A binder for this site on an archaeal dihydrofolate reductase must cover hydrophobic side chains that lie among charged residues and exposed backbone, much of it in loops. Excluding water from the nonpolar groups is favorable, but any polar group buried along with them needs a new partner.

The target has the sequence MSGTILAAVSPDRVIGRDGGIPWHYPGDLQRFKRLTLGHTIIMGRRTWESLPRKPLPGRRNLVLTSRPLDGVECFATLAEAVAAAEGELFFIGGARLYAEAFGVADCIDLVLVPDEVPVEGSVLFPHIPDGWVAGAAEPHPDEPALRLQRWRRG

The starting design, a helical minibinder of 90 residues, is MISEEELAKKIEKLYLEAYEEAKKYGGAEKIFRKAIEEAGAELEKNLEDEKVLKQALEALERTKEKIKGKENADEVKRIARMYLYFFFAL

Predicted complex (target, then binder):
């Protein structure tokens, strides 16, 4: 069972602002879909509530929440969600989920966006703990302005 | 029946036509509100799943809210297309 943290981050680690994503890169949305289609996505309740279309089609959607929601698989803990999942897992946010996922994921797949976004009032990607090793930043296949950086355990 | 991809392209065409009209005559908010109503009709005609249709119509309502008071055709087109992509691309 393999698990990947997927996040797009600004230079100052912003991942969200004003209840949404503060940039627009259609090619990165295409990449996200390509990576996750046919697999399991795990998210926190706030991220679920922010989705413009839910559940995301063609993927098994798992939501971490202490109060179950109708129409979607809910789990109170990350451990329970991971135990129930099959195949490849993608942790898609938000910040609390990312922080917990460092303990179970095999890979952190970051999309580095160049957009400068104020830190005040923003949701930030948590600091990656010791034991993770950054790979080289590589070009994004579908967006010339973006770079990809994968991290693996050392 | 048409696919979601074909439906998205049809709505994109409505927005591009609205954009060209707004560039020529002004009144971007009013012109795009009409295009959004036409997009809603296309969604009602072509989306069979009631939950998906409800969410798509809500995205159109959010688009109408976001363009309120905006008369720059480029900005209004960008907003309208952004909500279209978020709904159909993910």
């Amino acid at each position: 069972m393999s698990g990947t943290i997927l996040a797009a981050v600004s230079p100052d680690r912003v991942i969200g602002r004003d209840g949404g994503i503060p940039w627009h890169y259609p090619g990165d949305l295409q990449r996200f879909k390509r990576l996750t289609l046919g697999h399991t996505i795990i998210m926190g309740r706030r991220t679920w509530e922010s989705l413009p279309r839910k559940p995301l089609p063609g993927r098994r959607n798992l939501v971490l929440t202490s109060r179950p929601l109708d129409g979607v698989e809910c789990f109170a803990t990350l451990a329970e969600a991971v135990a129930a999942a099959e195949g490849e897992l993608f942790f898609i946010g938000g910040a609390r989920l990312y922080a917990e996922a460092f303990g179970v994921a095999d890979c952190i797949d970051l999309v580095l966006v160049p957009d400068e976004v104020p830190v005040e009032g923003s949701v930030l990607f948590p600091h990656i703990p010791d034991g993770w090793v950054a790979g080289a930043a590589e070009p994004h296949p579908d967006e010339p302005a973006l770079r990809l950086q994968r991290w693996r355990r050392g | 029946m048409i696919s979601e991809e074909e439906l998205a392209k049809k709505i994109e065409k409505l927005y591009l036509e609205a954009y060209e009209e707004a560039k020529k005559y002004g009144g971007a908010e009013k012109i795009f509100r009409k295009a959004i109503e036409e997009a809603g009709a296309e969604l009602e005609k072509n989306l069979e799943d009631e939950k998906v249709l409800k969410q798509a119509l809500e995205a159109l309502e959010r688009t109408k809210e976001k363009i309120k008071g905006k008369e720059n055709a480029d900005e209004v087109k960008r907003i309208a297309r952004m909500y279209l992509y978020f709904f159909f691309a993910l």

All structures and changes in binding described here come from computation, not from experiment. In the starting model, the binder's fourth helix and terminal residue supply most of the packing, with polar contacts from the first and third helices. Each trial makes a substitution in the reference, meaning the best design up to that point, and is judged against it.

The first trial changes leucine 90 to valine. At the end of the binder chain, the leucine rests against the target's Leu29 and Phe32, and its backbone hydrogen bonds to Arg59. Predicted binding is essentially unchanged, and the reference keeps leucine. Valine preserves the hydrogen bond but lies against the target's Leu56 instead, so one hydrophobic contact appears to compensate for another.

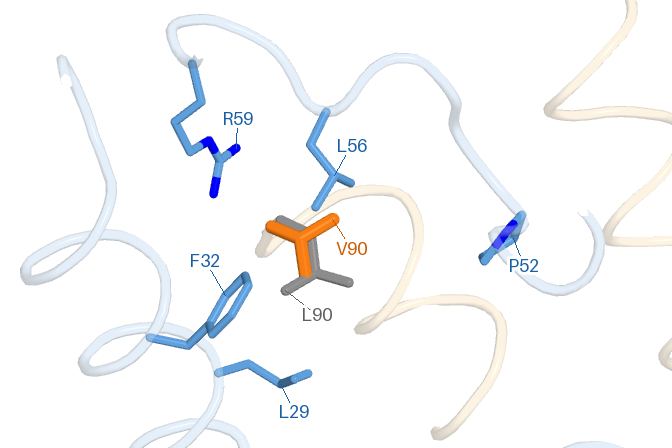
Leucine 90 (gray) to valine (orange), with the target's Leu29, Phe32, Pro52, Leu56 and Arg59 in blue. Here and below, any dashes link polar atoms that lie close in one sampled model; only those that persist from model to model count as bonds in the text.

In the binder's first helix, Glu4 forms a salt bridge with the target's Arg53. Changing glutamate 4 to tryptophan is predicted to be damaging. The variant has no reliably modelled binding position, so its contacts cannot be described, although loss of the charge pair is a plausible cause.

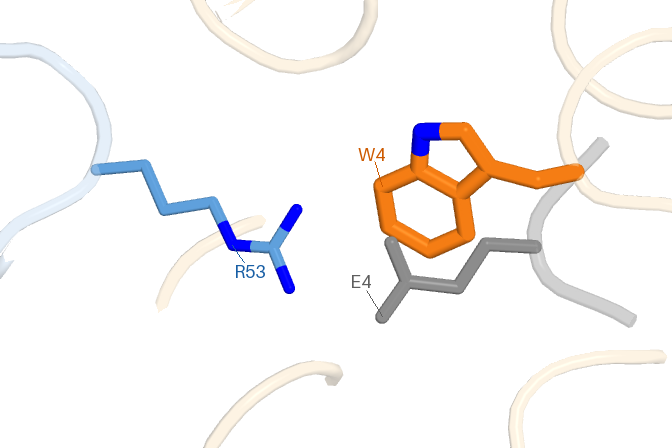
Glutamate 4 to tryptophan, with the target's Arg53.

The next trial changes glutamate 4 to leucine, replacing the same partner of Arg53 with an aliphatic residue. It comes out behind in the prediction, again without a dependable model of the complex. Since neutral residues of quite different size both fall short, the negative charge is probably what matters, and glutamate stays.

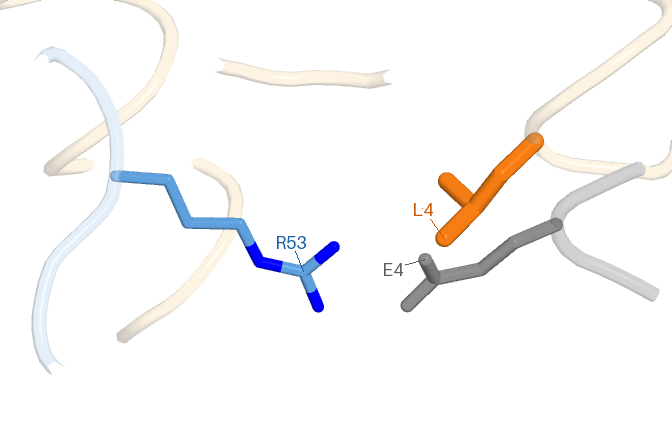
Glutamate 4 to leucine, with the target's Arg53.

Substitution of phenylalanine 86 to methionine alters a fourth-helix residue that touches the target's Leu29 and Pro52. Predicted binding is improved, and this variant becomes the reference. Methionine keeps only the Pro52 contact, while the binder's Lys66 gains a hydrogen bond to the target backbone at Asp18. A flexible chain in place of a rigid ring may let the binder settle closer to that loop.

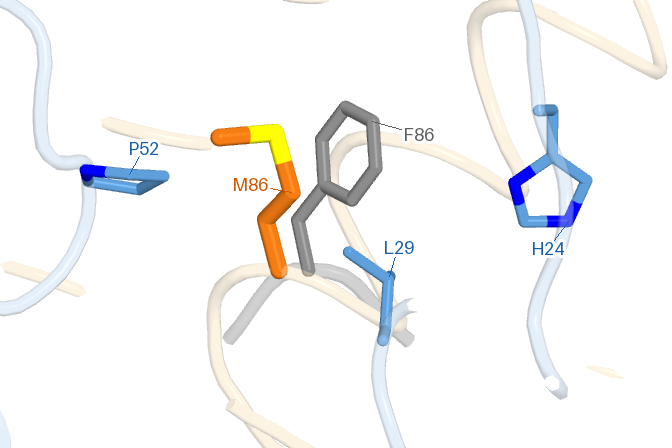
Phenylalanine 86 to methionine, among the target's His24, Leu29 and Pro52.

In this reference, the binder's Leu90 contacts the target's Leu56 as well as Leu29 and Phe32. Changing leucine 90 to tyrosine is predicted to be severely damaging and is not retained. Tyrosine reaches the same residues and keeps the backbone bond to Arg59, so the contacts do not explain the loss. Given that valine is tolerated, the patch may be poorly suited to a bulky ring with a polar hydroxyl.

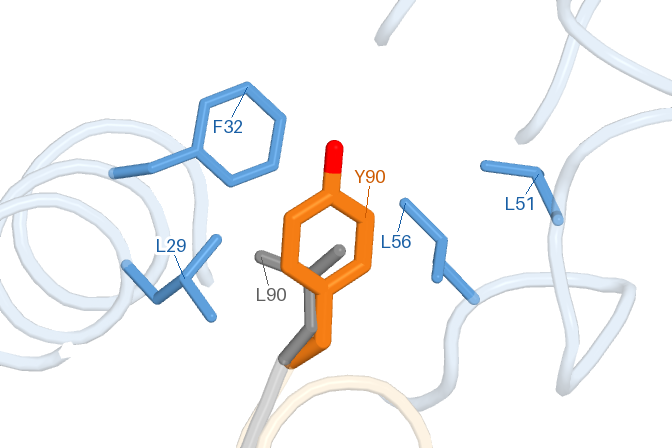
Leucine 90 to tyrosine, with the target's Leu29, Phe32, Leu51 and Leu56.

Arg81, on the binder's fourth helix, lies against the target's His24. Substitution of arginine 81 to leucine comes out ahead in the prediction and is carried forward. Leucine also touches His24, and plausibly does so without the cost of drawing a charge out of water. Elsewhere, the binder's Arg78 now meets the target's Trp23, although its Arg62 comes near the like charge of the target's Lys54.

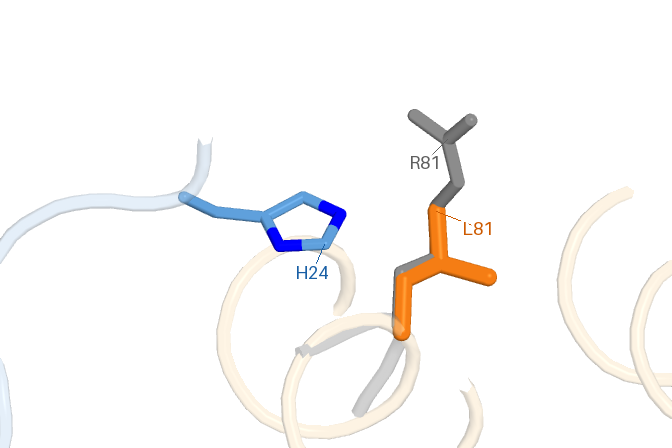
Arginine 81 to leucine, beside the target's His24.

The binder's Phe87, also on the fourth helix, sits against the target's Pro52 and Arg53, and its backbone hydrogen bonds to that arginine. On changing phenylalanine 87 to tyrosine, predicted binding is greatly reduced, so the reference stands. The packing survives, but the hydrogen bond disappears, while the binder's Arg78 gains one to the target backbone at Pro22. The added hydroxyl may be hard to accommodate without shifting the helix.

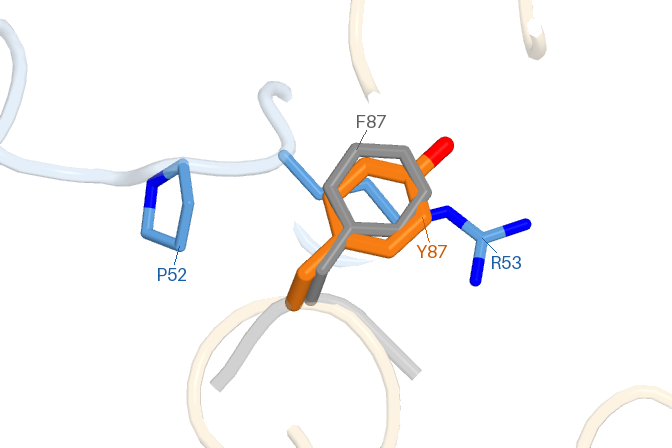
Phenylalanine 87 to tyrosine, with the target's Pro52 and Arg53.

Changing phenylalanine 87 to glutamine puts an amide where the ring meets Pro52 and Arg53. This variant falls far behind in the prediction and cannot be placed on the target with confidence. A polar side chain is presumably a poor cover for the proline ring and the hydrocarbon portion of the arginine.

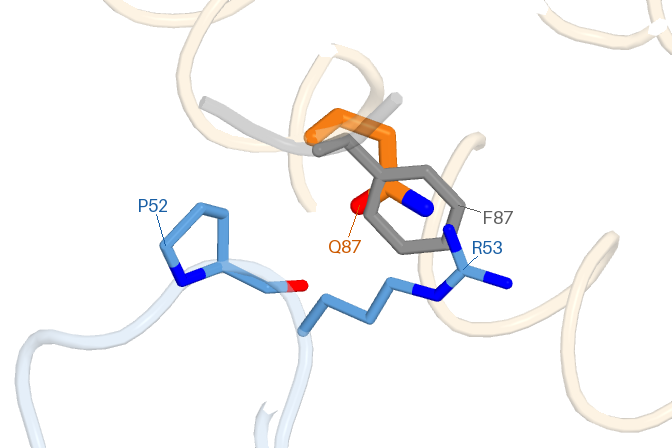
Phenylalanine 87 to glutamine, with the target's Pro52 and Arg53.

The binder's Met82 touches the target's His24 from the fourth helix. Substitution of methionine 82 to asparagine is predicted to be advantageous, and it joins the reference. Asparagine remains against His24, and the binder's Met86 now also reaches the target's Ile21. The shorter, polar side chain may suit the histidine while leaving room for neighboring residues to pack more closely.

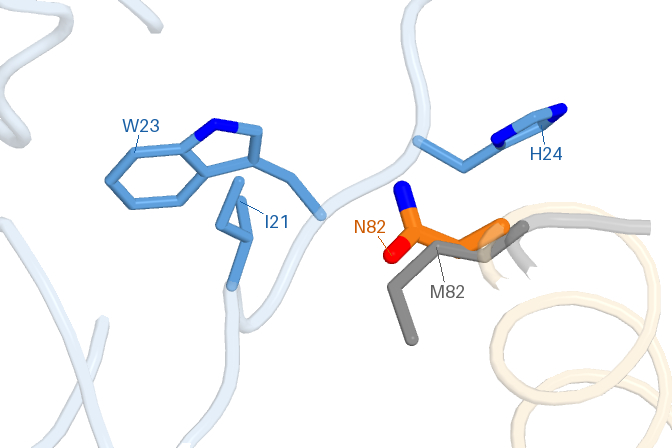
Methionine 82 to asparagine, near the target's Ile21, Trp23 and His24.

With Asn82 in place, phenylalanine 87 to tyrosine is tried again, the original ring still lying against Pro52 and Arg53. Predicted binding is reduced, though less sharply than before, and phenylalanine is kept. This time tyrosine preserves both the packing and the backbone hydrogen bond, and the binder's Gln55 gains contact with Arg53. Loss of that bond therefore cannot be the whole explanation, and the hydroxyl itself may be costly to bury.

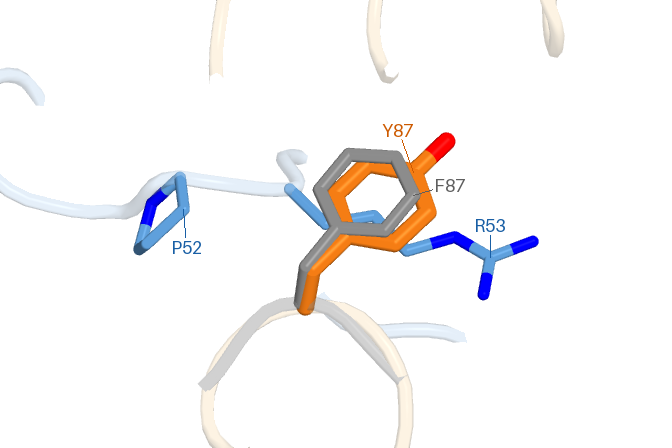
Phenylalanine 87 to tyrosine, shown against Pro52 and Arg53 of the target.

Substitution of phenylalanine 87 to arginine brings a charge to the same contact with Pro52 and Arg53. It is predicted to be strongly damaging. The new arginine touches both residues and hydrogen bonds to the Pro52 backbone, but its charge lies close to that of Arg53. Repulsion, with the loss of the backbone bond to Arg53, probably outweighs new contacts from the binder's Ala59 and Arg62 to the target's Pro52 and Glu49, respectively.

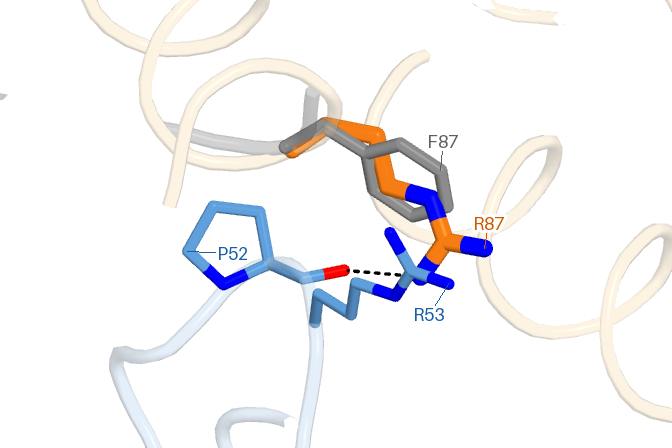
Phenylalanine 87 to arginine, with the target's Pro52 and Arg53.

Changing phenylalanine 87 to isoleucine offers Pro52 and Arg53 a branched hydrocarbon in place of the ring. The substitution is predicted to be tolerated, without displacing the reference. Isoleucine retains the packing and the backbone bond. The binder's Val52 and Gln55 gain contact with Arg53, while its Met86 loses the target's Ile21. Position 87 thus seems to depend more on a nonpolar surface than on aromaticity.

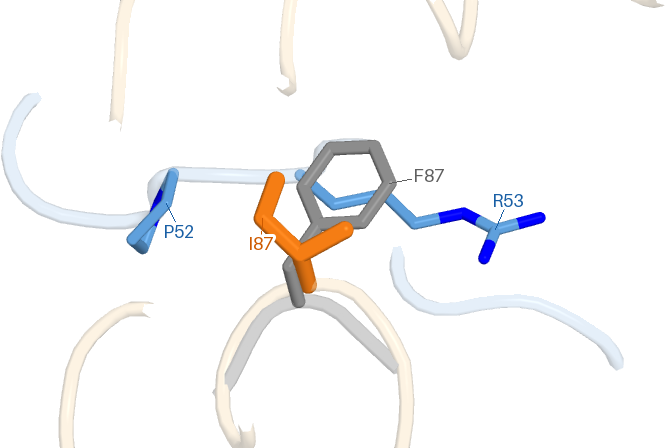
Phenylalanine 87 to isoleucine, with the target's Pro52 and Arg53.

In the reference, the binder's Met86 touches both Ile21 and Pro52 of the target. On changing methionine 86 to glutamine, predicted binding is about the same, and methionine remains. Glutamine contacts only Pro52, which suggests that the Ile21 contact contributes little and that a flexible, unbranched shape matters more here than hydrophobicity.

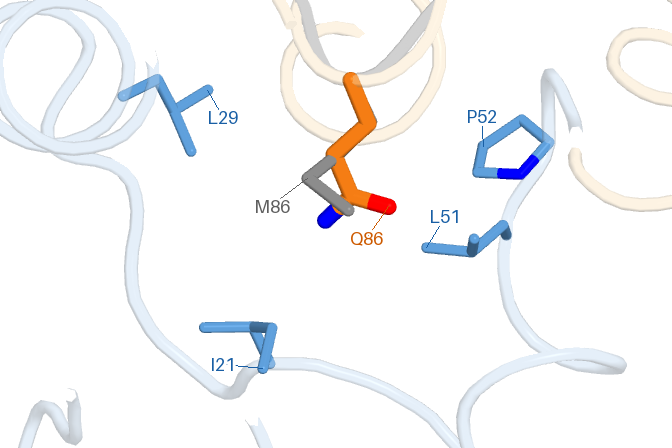
Methionine 86 to glutamine, among the target's Ile21, Leu29, Leu51 and Pro52.

From the third helix, the binder's Lys66 hydrogen bonds to the target backbone at Asp18. Substitution of lysine 66 to serine comes out roughly level in the prediction and is not adopted. Serine makes no persistent contact with the target. The lysine's bond may be worth little in competition with water, and so is unlikely to account alone for the earlier gain with Met86.

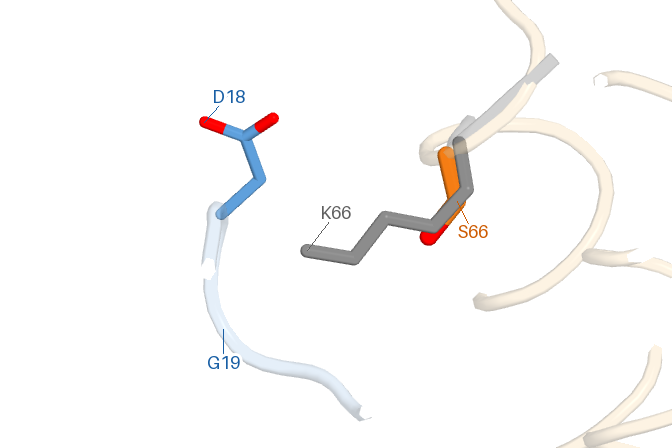
Lysine 66 to serine, with the target's Asp18 and Gly19.

Changing arginine 78 to glutamate reverses the charge of a fourth-helix residue that lies along the target's Pro22 and Trp23. Predicted binding is greatly reduced, and arginine is retained. Glutamate exchanges that packing for a hydrogen bond to His24. Although the binder's Ala89 gains contact with Leu29, the hydrogen bonds from its Arg62 and Phe87 to the target's Ser50 and Arg53 are lost. Such scattered changes suggest that the binder shifts as a whole.

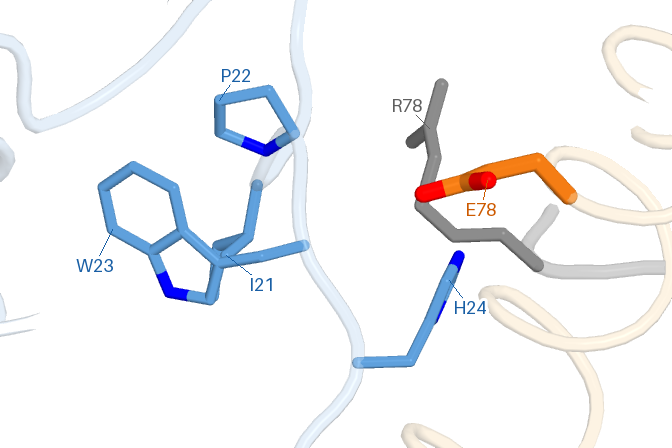
Arginine 78 to glutamate, with the target's Ile21, Pro22, Trp23 and His24.

Substitution of phenylalanine 87 to tryptophan enlarges the ring that meets the target's Pro52 and Arg53. The variant comes out far behind in the prediction. Tryptophan touches both residues, but the backbone hydrogen bond is absent, perhaps because the larger ring holds the helix away from the loop.

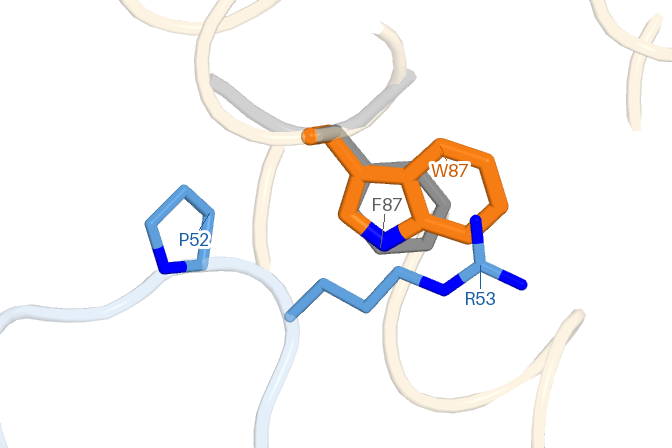
Phenylalanine 87 to tryptophan, with the target's Pro52 and Arg53.

The binder's Leu81 rests against the target's His24. Changing leucine 81 to valine is predicted to be damaging, so leucine stays. Valine still touches the histidine, and the contacts give no clear reason for the difference. Its shorter reach or its weaker tendency to form helices could be responsible.

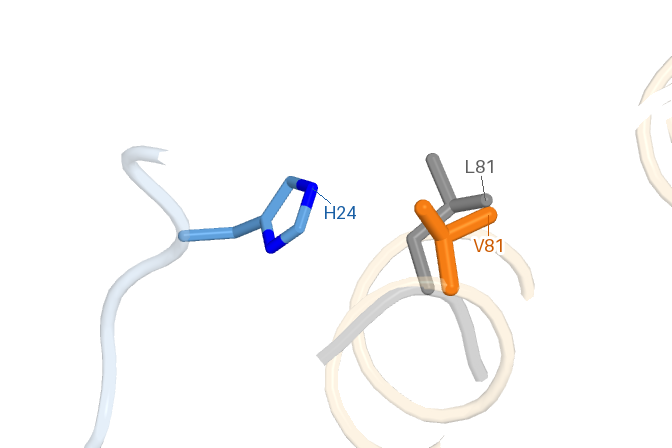
Leucine 81 to valine, beside the target's His24.

Val52, on the binder's third helix, only grazes the target's Arg53. With the change of valine 52 to phenylalanine, predicted binding is sharply reduced, and valine is kept. The ring makes fuller contact with Arg53, but the binder's Arg62, Lys66 and Phe87 lose their respective hydrogen bonds to the target's Ser50, Asp18 and Arg53. Added bulk at this edge probably levers the rest of the interface out of position.

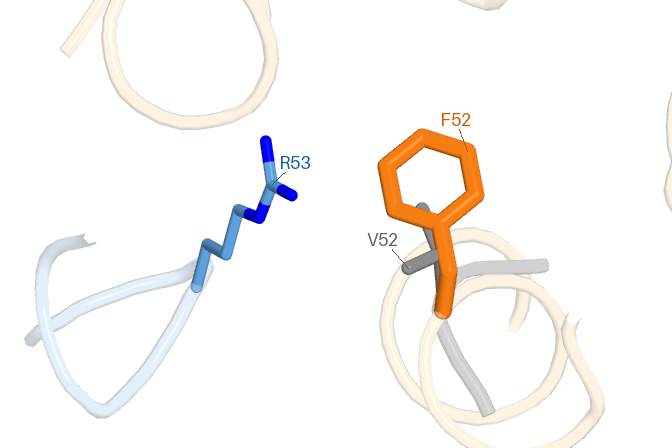
Valine 52 to phenylalanine, with the target's Arg53.

The best design of the series combines phenylalanine 86 to methionine, arginine 81 to leucine and methionine 82 to asparagine. It comes out far ahead of the starting design in the prediction, and its interface is modelled with confidence.

Its sequence is MISEEELAKKIEKLYLEAYEEAKKYGGAEKIFRKAIEEAGAELEKNLEDEKVLKQALEALERTKEKIKGKENADEVKRIALNYLYMFFAL

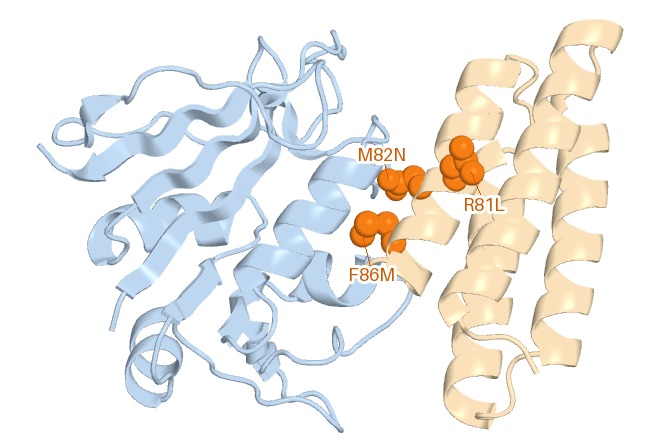
The whole final complex, with the target in pale blue, the binder in pale orange and the side chains that differ from the start as orange spheres.

The predictions favor a binder whose fourth helix carries the interface, with particular care around the target's Pro52 and Arg53. There they prefer a moderately sized hydrocarbon at binder position 87, either phenylalanine or isoleucine, supported by a flexible methionine or glutamine at 86 and a glutamate at 4 to pair with the arginine. Along the target loop from Pro22 to His24, they favor arginine at binder position 78, leucine at 81 and asparagine at 82. An aliphatic leucine or valine at 90 suits the target's hydrophobic patch of Leu29, Phe32 and Leu56. The binder's Tyr83 and Tyr85 add packing and its Gln55 and Arg62 bond to target backbone, but these positions are untested, while the bond from Lys66 appears dispensable.

The same predictions disfavor polar, positive or oversized side chains at 87, an acid at 78, loss of the acid at 4, and bulky rings at 52 or 90. Across the series, they tend to reward side chains that let the whole binder sit well on the target over those that add a local contact at the expense of others.